# Designing a nanobody against a helix-turn-helix domain from Acanthoscelides obtectus

The target is a transposase helix-turn-helix domain-containing protein from the beetle Acanthoscelides obtectus, possibly only one domain of it. Helix-turn-helix domains commonly bind DNA.

Target sequence: MINICRKSFGEFYHLYRDARKYPEKFYEYLRMSKESFDLLLSHLDPYLCGIGTNFRERISAEQRLVITLRFLATGESYRSLALHFRLGVATVSNIVNHTCMVIWDTMKSDYLPKPTQATLG

The site combines helix residues, including F71, L72, N97, C100, M101, I103 and W104, with loop residues around R31, T74 and P115. Much of it is nonpolar, with polar and charged groups at its edges.

The binder is a nanobody, a single antibody domain that makes contact mainly through three loops, CDR1, CDR2 and CDR3. Both chains are numbered sequentially, not by an antibody scheme.

Starting binder sequence: QVQLVESGGGLVRTGGSLRLSCAASGSSLHNSLFKWYRQAPGLQREWIATILTPFLTAYASSVEGRFTGSRENEETVYLYLNNLEPEDTAVYYCEVILSRGRPGYWGQGTQVTVSS

In the starting model, binder L33 and I97 rest against target F71, L52 meets C100 and I103, and the side chain of K35 hydrogen-bonds to the backbone of F71 and T74. Binder E64 forms a salt bridge with R31. The structures are computed models, and each outcome is a predicted shift in binding that nobody has measured.

Each swap below is tried on the working design, the best one so far.

## 1. L to D at position 33

Problem: L33, in CDR1, lies against target F71. What happens when this nonpolar side chain becomes a negatively charged one?

Solution: The variant ranks far worse, so the starting binder remains the working design. The model no longer settles on a reliable placement, leaving no new contacts to read. A likely reason is that a charge is poorly suited to a spot facing an aromatic ring.

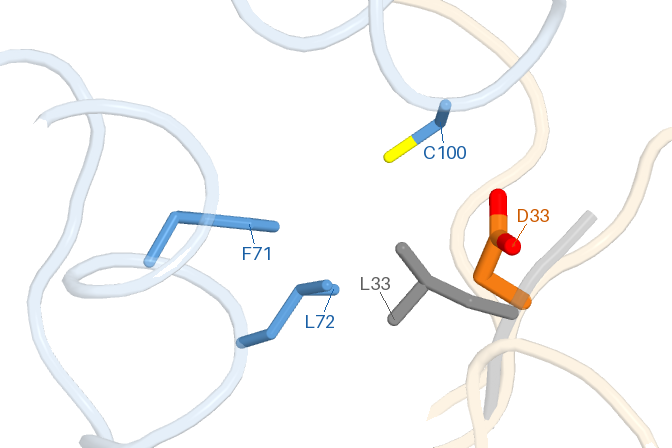
L to D at position 33, laid onto the earlier pose near target F71, L72 and C100; the old side chain is gray, the new one orange and the target blue. Here and below, any dashes link polar atoms that lie close in one sampled model; the text goes by what most predictions agree on, which may be fewer bonds.

## 2. L to R at position 33, with I to V at position 97

Problem: Both original residues touch target F71, L33 from CDR1 and I97 from CDR3. Can a long, positive side chain at 33 work alongside a slightly smaller nonpolar one at 97?

Solution: The pair is strongly disfavored by the calculation, and the starting binder stays in place. Again the modelled pose is unreliable. Placing a charge beside F71 may hurt, but the two swaps arrive together and their shares can't be separated.

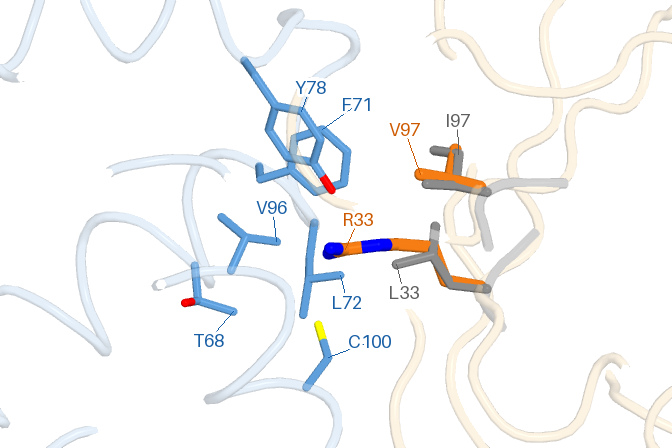
L to R at position 33 and I to V at position 97, laid onto the earlier pose near target F71, L72, Y78 and C100.

## 3. R to G at position 102

Problem: R102 sits in CDR3 and has no lasting contact with the target. Does it matter if its long, charged side chain is removed altogether?

Solution: Predicted affinity rises by a large margin, and G102 enters the working design. The only new contact is a slight brush with target Y78. The contacts don't explain so large a gain.

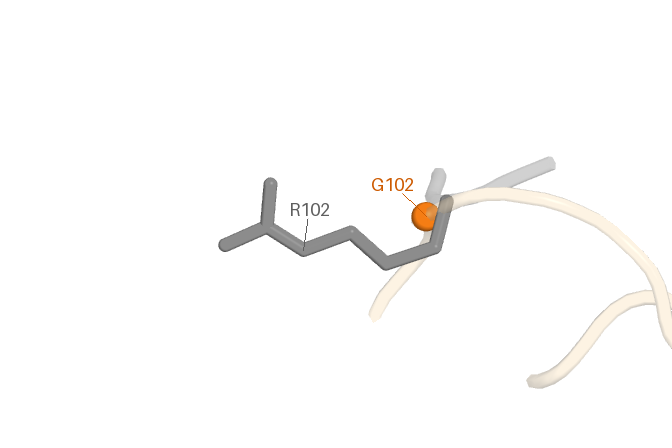
R to G at position 102, with no target residue close enough to be drawn.

## 4. L to K at position 98, with G to Q at position 102

Problem: In CDR3 of the working design, L98 grazes target N97 and G102 grazes Y78. What if both positions take longer, polar side chains, one of them charged?

Solution: This variant ranks far lower, so L98 and G102 are kept. The model offers no trustworthy arrangement of the new side chains. Added polarity and bulk may both be unwelcome here, though the pair doesn't show which swap does the damage.

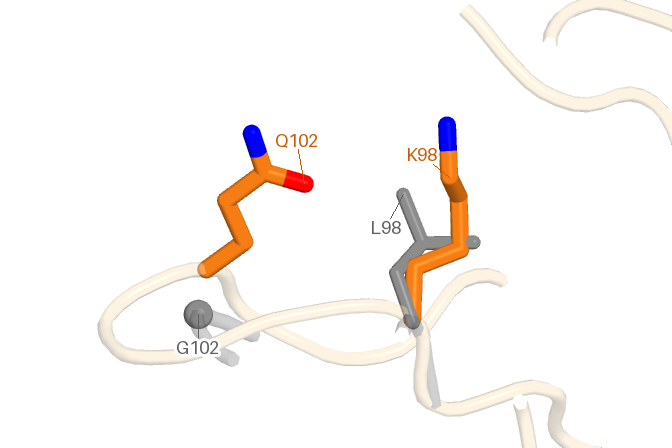
L to K at position 98 and G to Q at position 102, laid onto the earlier pose, with no target residue close enough to be drawn.

## 5. A to N at position 58

Problem: A58, in CDR2, is a small nonpolar residue against target A73. Could a larger, polar side chain make better use of the space?

Solution: Predicted affinity falls sharply, and A58 stays. N58 keeps A73 and adds L72, yet the whole pose shifts. More contact evidently isn't enough; a polar amide probably fits poorly among nonpolar neighbors.

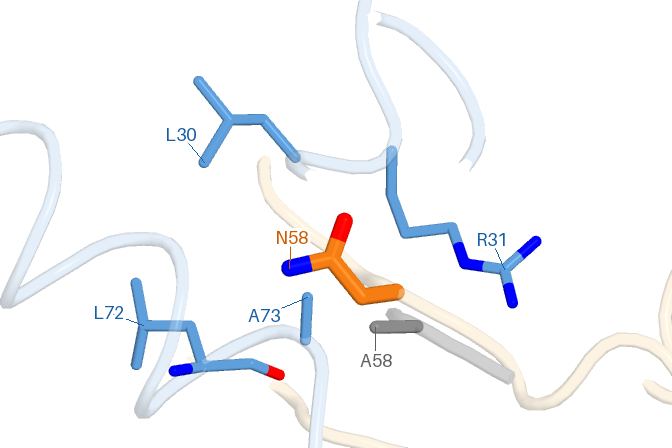
A to N at position 58, near target L30, R31, L72 and A73.

## 6. L to F at position 56, with Y to R at position 59

Problem: Both positions are in CDR2. L56 leans on target I103, while the backbone of Y59 hydrogen-bonds to R31. What do a larger aromatic at 56 and a positive charge at 59 do together?

Solution: The variant ranks level with the working design, which is left unchanged. F56 reaches M32, L40, L69 and L72 as well as I103, and R59 keeps the backbone hydrogen bond. The wider contact brings no predicted gain, and the contacts don't say why.

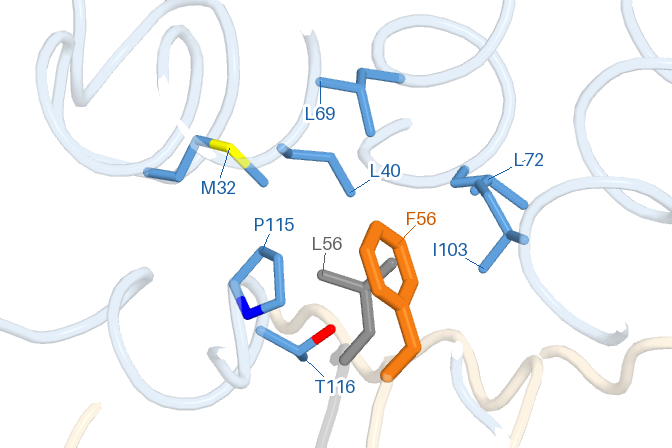
L to F at position 56, near target M32, L69, L72 and I103.

## 7. F to I at position 55, with G to I at position 101

Problem: In the working design, F55 of CDR2 touches target Y111, and G101 of CDR3 only skims N97. What follows when both become isoleucine?

Solution: The pair ranks worse, so F55 and G101 remain. I55 now meets M107, I101 meets S93, and the binder's framework residue R71 gains contact with W104. One possible reason is the loss of an aromatic side chain at 55, but the swap at 101 could equally be responsible.

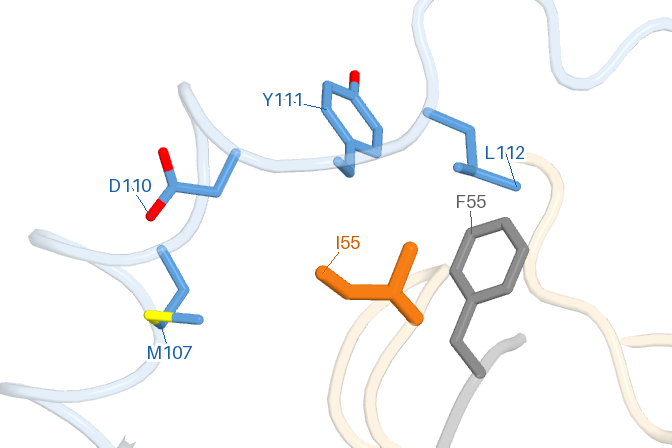
F to I at position 55, near target M107, D110, Y111 and L112.

## 8. L to G at position 52

Problem: L52, in CDR2, fits against target C100 and I103. How much depends on that side chain?

Solution: A great deal, by this prediction: the variant is heavily disfavored by the calculation, and L52 is retained. No dependable pose emerges. Glycine has no side chain to cover the nonpolar patch, which probably accounts for at least part of the loss.

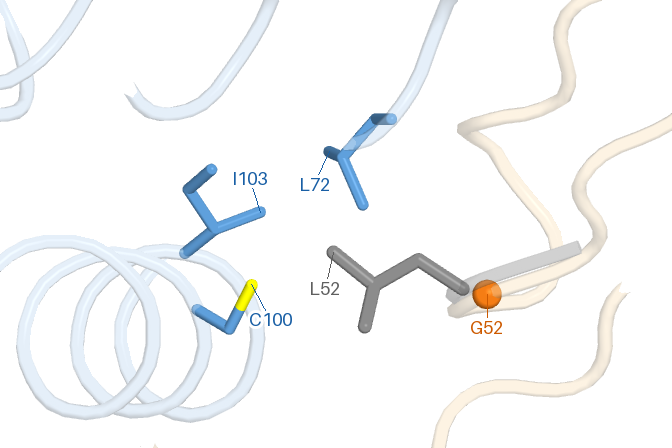
L to G at position 52, laid onto the earlier pose near target L72, C100 and I103.

## 9. L to N at position 52

Problem: The same CDR2 leucine, still touching C100 and I103, now becomes asparagine. Will a side chain of similar size do if it is polar?

Solution: Predicted affinity drops steeply, and the working design keeps L52. Here too the model fails to commit to a pose. Bulk without nonpolar character seems inadequate beside I103.

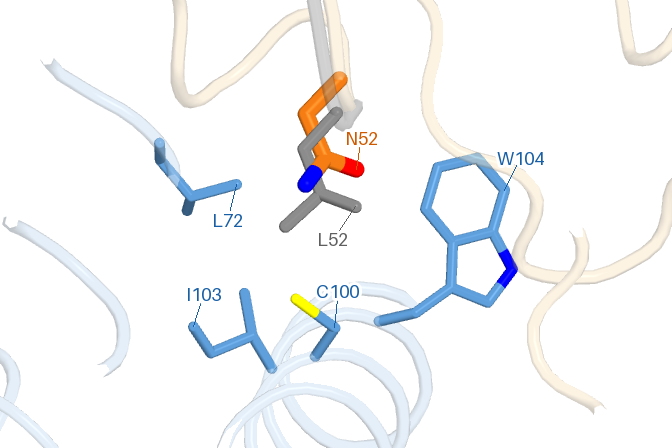
L to N at position 52, laid onto the earlier pose near target L72, C100, I103 and W104.

## 10. I to V at position 97

Problem: I97, in CDR3, presses on target F71. Can the slightly smaller valine replace it when nothing else changes?

Solution: The variant ranks lower, and I97 holds its place. V97 still touches F71, while elsewhere binder F55 gains D110 and R71 gains W104. Valine is one carbon smaller, so it may fill the space against F71 less well.

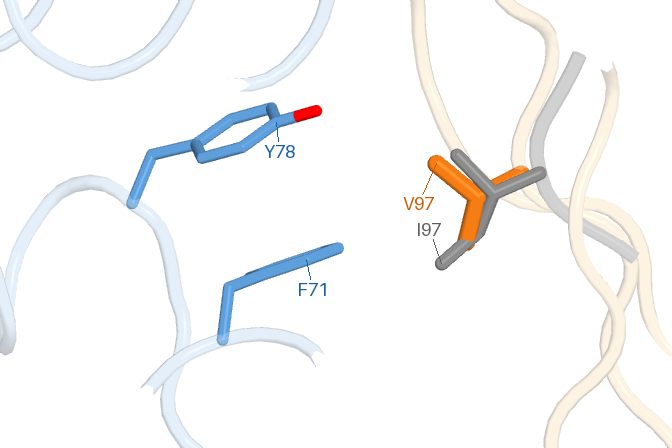
I to V at position 97, near target F71 and Y78.

## 11. Y to S at position 59

Problem: Y59, in CDR2, reaches target R31 through a backbone hydrogen bond. Does its large side chain matter if the bond comes from the backbone?

Solution: Serine ranks worse, so Y59 is kept. S59 only grazes R31 and the hydrogen bond is gone, although binder R71 picks up W104. Losing that bond may explain the fall.

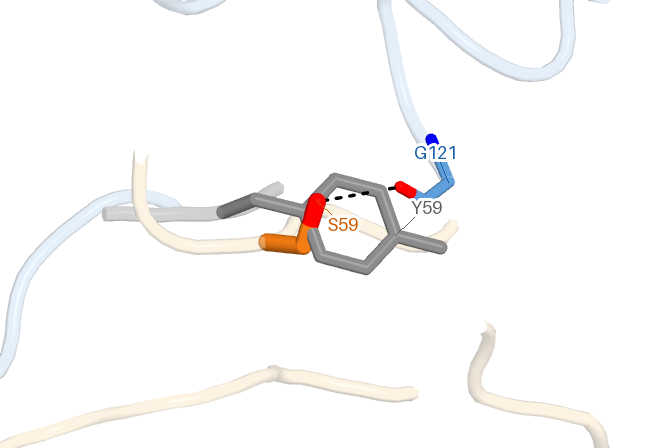
Y to S at position 59, near target G121.

## 12. P to E at position 54

Problem: P54, in CDR2, lies on target W104. Would a negatively charged side chain serve there?

Solution: The calculation disfavors this one by a wide margin, and P54 stays. The model gives no firm placement for E54. Exchanging a nonpolar residue for a charged one beside an aromatic ring is a plausible cause.

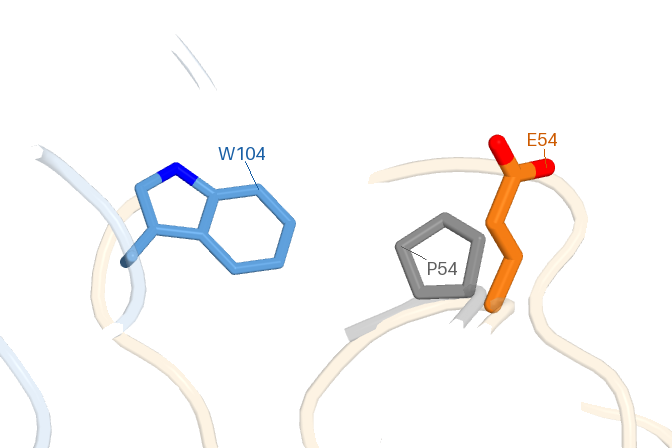
P to E at position 54, laid onto the earlier pose near target W104.

## 13. G to R at position 101

Problem: G101, in CDR3, just reaches target N97. Is there room for a long, positive side chain?

Solution: Predicted affinity falls, and G101 remains in the working design. R101 makes only light contact with Y78, S93 and N97, and the pose moves. A bulky side chain may be hard to accommodate here.

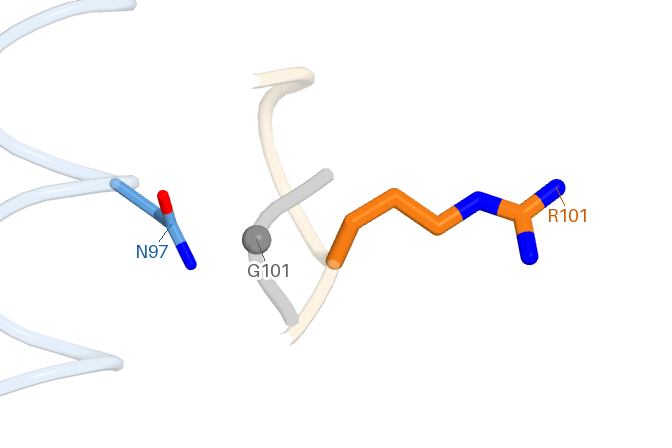
G to R at position 101, near target N97.

## 14. Y to W at position 59, with I to L at position 97

Problem: Y59 holds target R31 by its backbone, and I97 touches F71. Each is exchanged for a residue of broadly similar character. Are such close relatives interchangeable?

Solution: Together they rank far worse, so neither is adopted. Yet W59 keeps the backbone hydrogen bond and L97 keeps F71. The listed contacts don't account for the loss, nor does the pair reveal which swap matters.

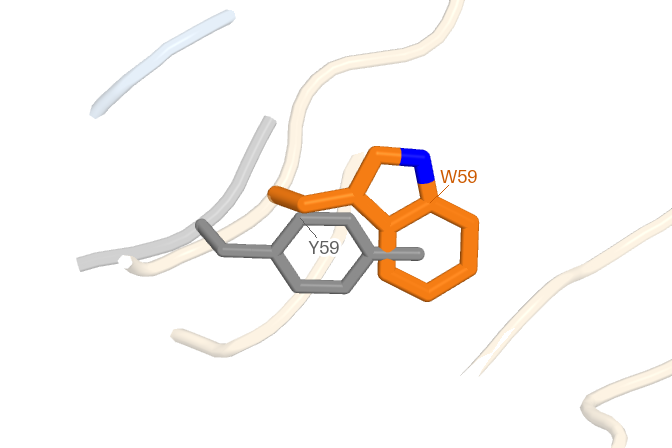
Y to W at position 59, with no target residue close enough to be drawn.

## 15. S to L at position 99

Problem: S99, in CDR3, has only a faint contact with target N97. What does a larger, nonpolar side chain find there?

Solution: The variant ranks better and becomes the working design. L99 lies against C100 and M101, and its backbone hydrogen-bonds to N97. Binder N31 also trades W104 for M101. The likely benefit is a nonpolar side chain meeting nonpolar neighbors.

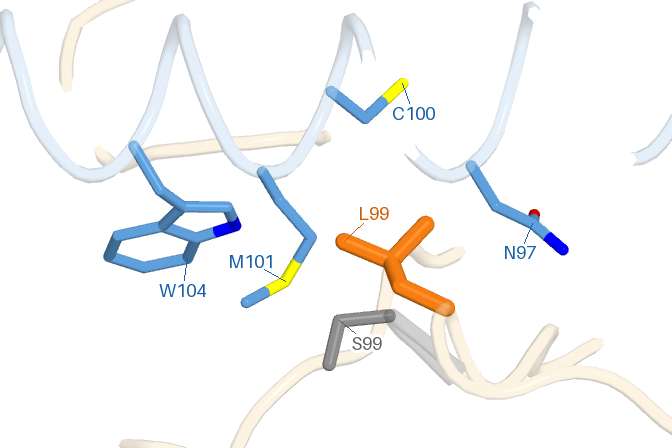
S to L at position 99, near target N97, C100, M101 and W104.

## 16. N to Y at position 31, with A to F at position 58

Problem: N31 of CDR1 now touches target M101, and A58 of CDR2 touches A73. What if both become large aromatics?

Solution: Predicted affinity rises, and both swaps are carried forward. Y31 covers M101, W104 and D105 and hydrogen-bonds to D105; F58 spans M32, L69, L72 and A73. Binder F55 gains S109, while T53 and F55 lose M107. Broader aromatic contact probably helps, but the share owed to each swap is unknown.

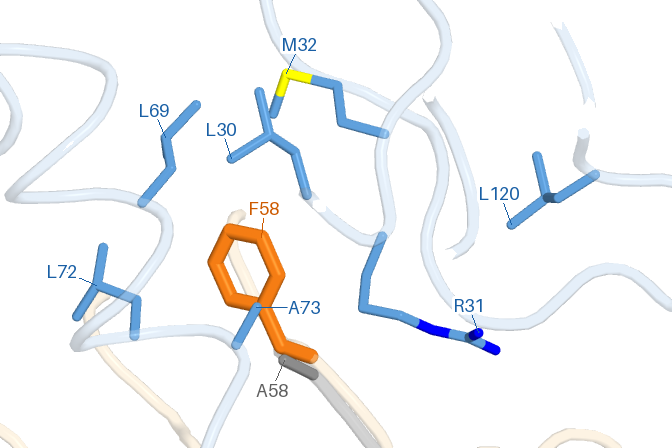
A to F at position 58, near target M32, L69, L72 and A73.

## 17. R to E at position 100

Problem: R100, in CDR3, lightly touches target M101. Does reversing its charge alter the prediction?

Solution: The variant ranks about the same, and R100 stays. E100 makes a firmer contact with M101, without a predicted benefit. Charge at this position appears to matter little.

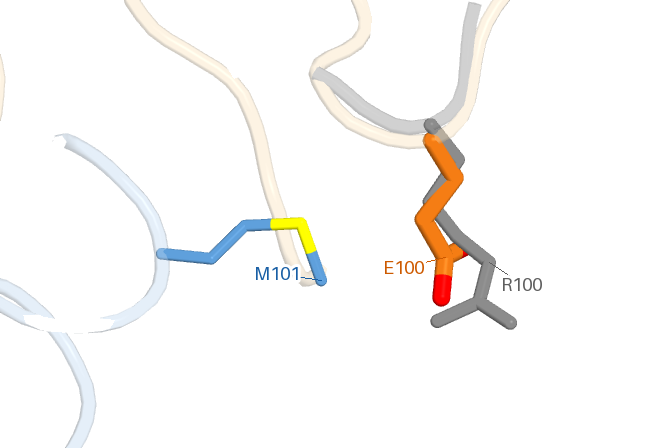
R to E at position 100, near target M101.

## 18. Y to H at position 31

Problem: Y31, in CDR1, contacts target M101, W104 and D105 and hydrogen-bonds to D105. Can a smaller aromatic ring stand in?

Solution: Predicted affinity holds steady, so Y31 is retained. H31 keeps M101, W104 and the hydrogen bond, though it no longer lies against D105, and binder L99 loses its side contact with N97. Sharing aromatic and polar character may be what makes the two similar.

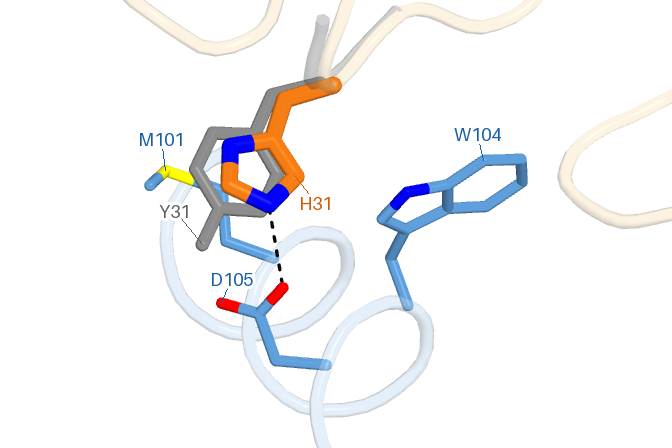
Y to H at position 31, near target M101, W104 and D105.

## 19. L to F at position 99

Problem: L99, in CDR3, touches target N97, C100 and M101, with a backbone hydrogen bond to N97. Does an aromatic ring improve on it?

Solution: It ranks on a par with leucine, and L99 stays. F99 keeps all those contacts and adds W104, while binder F55 loses S109. Both side chains are large and nonpolar, which may be why neither is preferred.

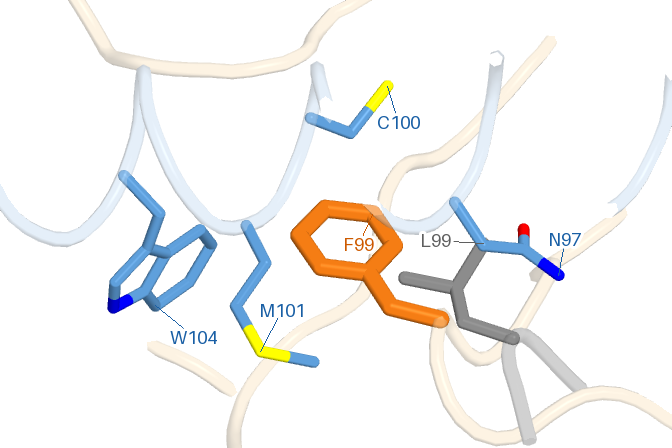
L to F at position 99, near target N97, C100, M101 and W104.

## What this target wants from a binder

The best design overall is the one that gained Y31 and F58, built on G102 and L99. It ranks far better than the start, with a confidently modelled interface.

Final binder sequence: QVQLVESGGGLVRTGGSLRLSCAASGSSLHYSLFKWYRQAPGLQREWIATILTPFLTFYASSVEGRFTGSRENEETVYLYLNNLEPEDTAVYYCEVILLRGGPGYWGQGTQVTVSS

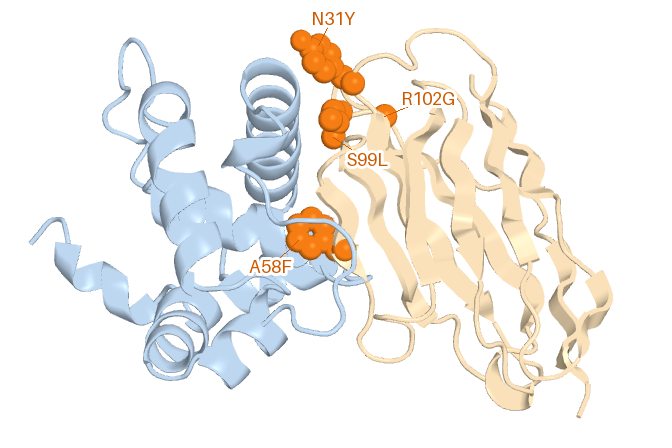
The whole final complex, with the target pale blue, the binder pale orange and the side chains that differ from the start as orange spheres.

The predictions favor a nonpolar core. Position 52 needs leucine's nonpolar bulk against C100 and I103, and position 97 prefers isoleucine to valine against F71. Position 33 suits leucine and rejects aspartate; arginine also fails there, though only in a pair. Position 99 welcomes a large nonpolar side chain, leucine or phenylalanine alike.

Aromatics at 31 and 58 are favored together, with histidine an equal stand-in at 31. At 58, asparagine is clearly disfavored. Position 59 does better with tyrosine than serine, perhaps because of the backbone bond to R31. K35, T50 and E64 supply polar contacts in the model but are never varied, so their importance is untested.

What to avoid is glutamate at 54 beside W104, arginine at 102, where glycine is much preferred, and probably bulk at 101. More contact alone is no guarantee of a better prediction.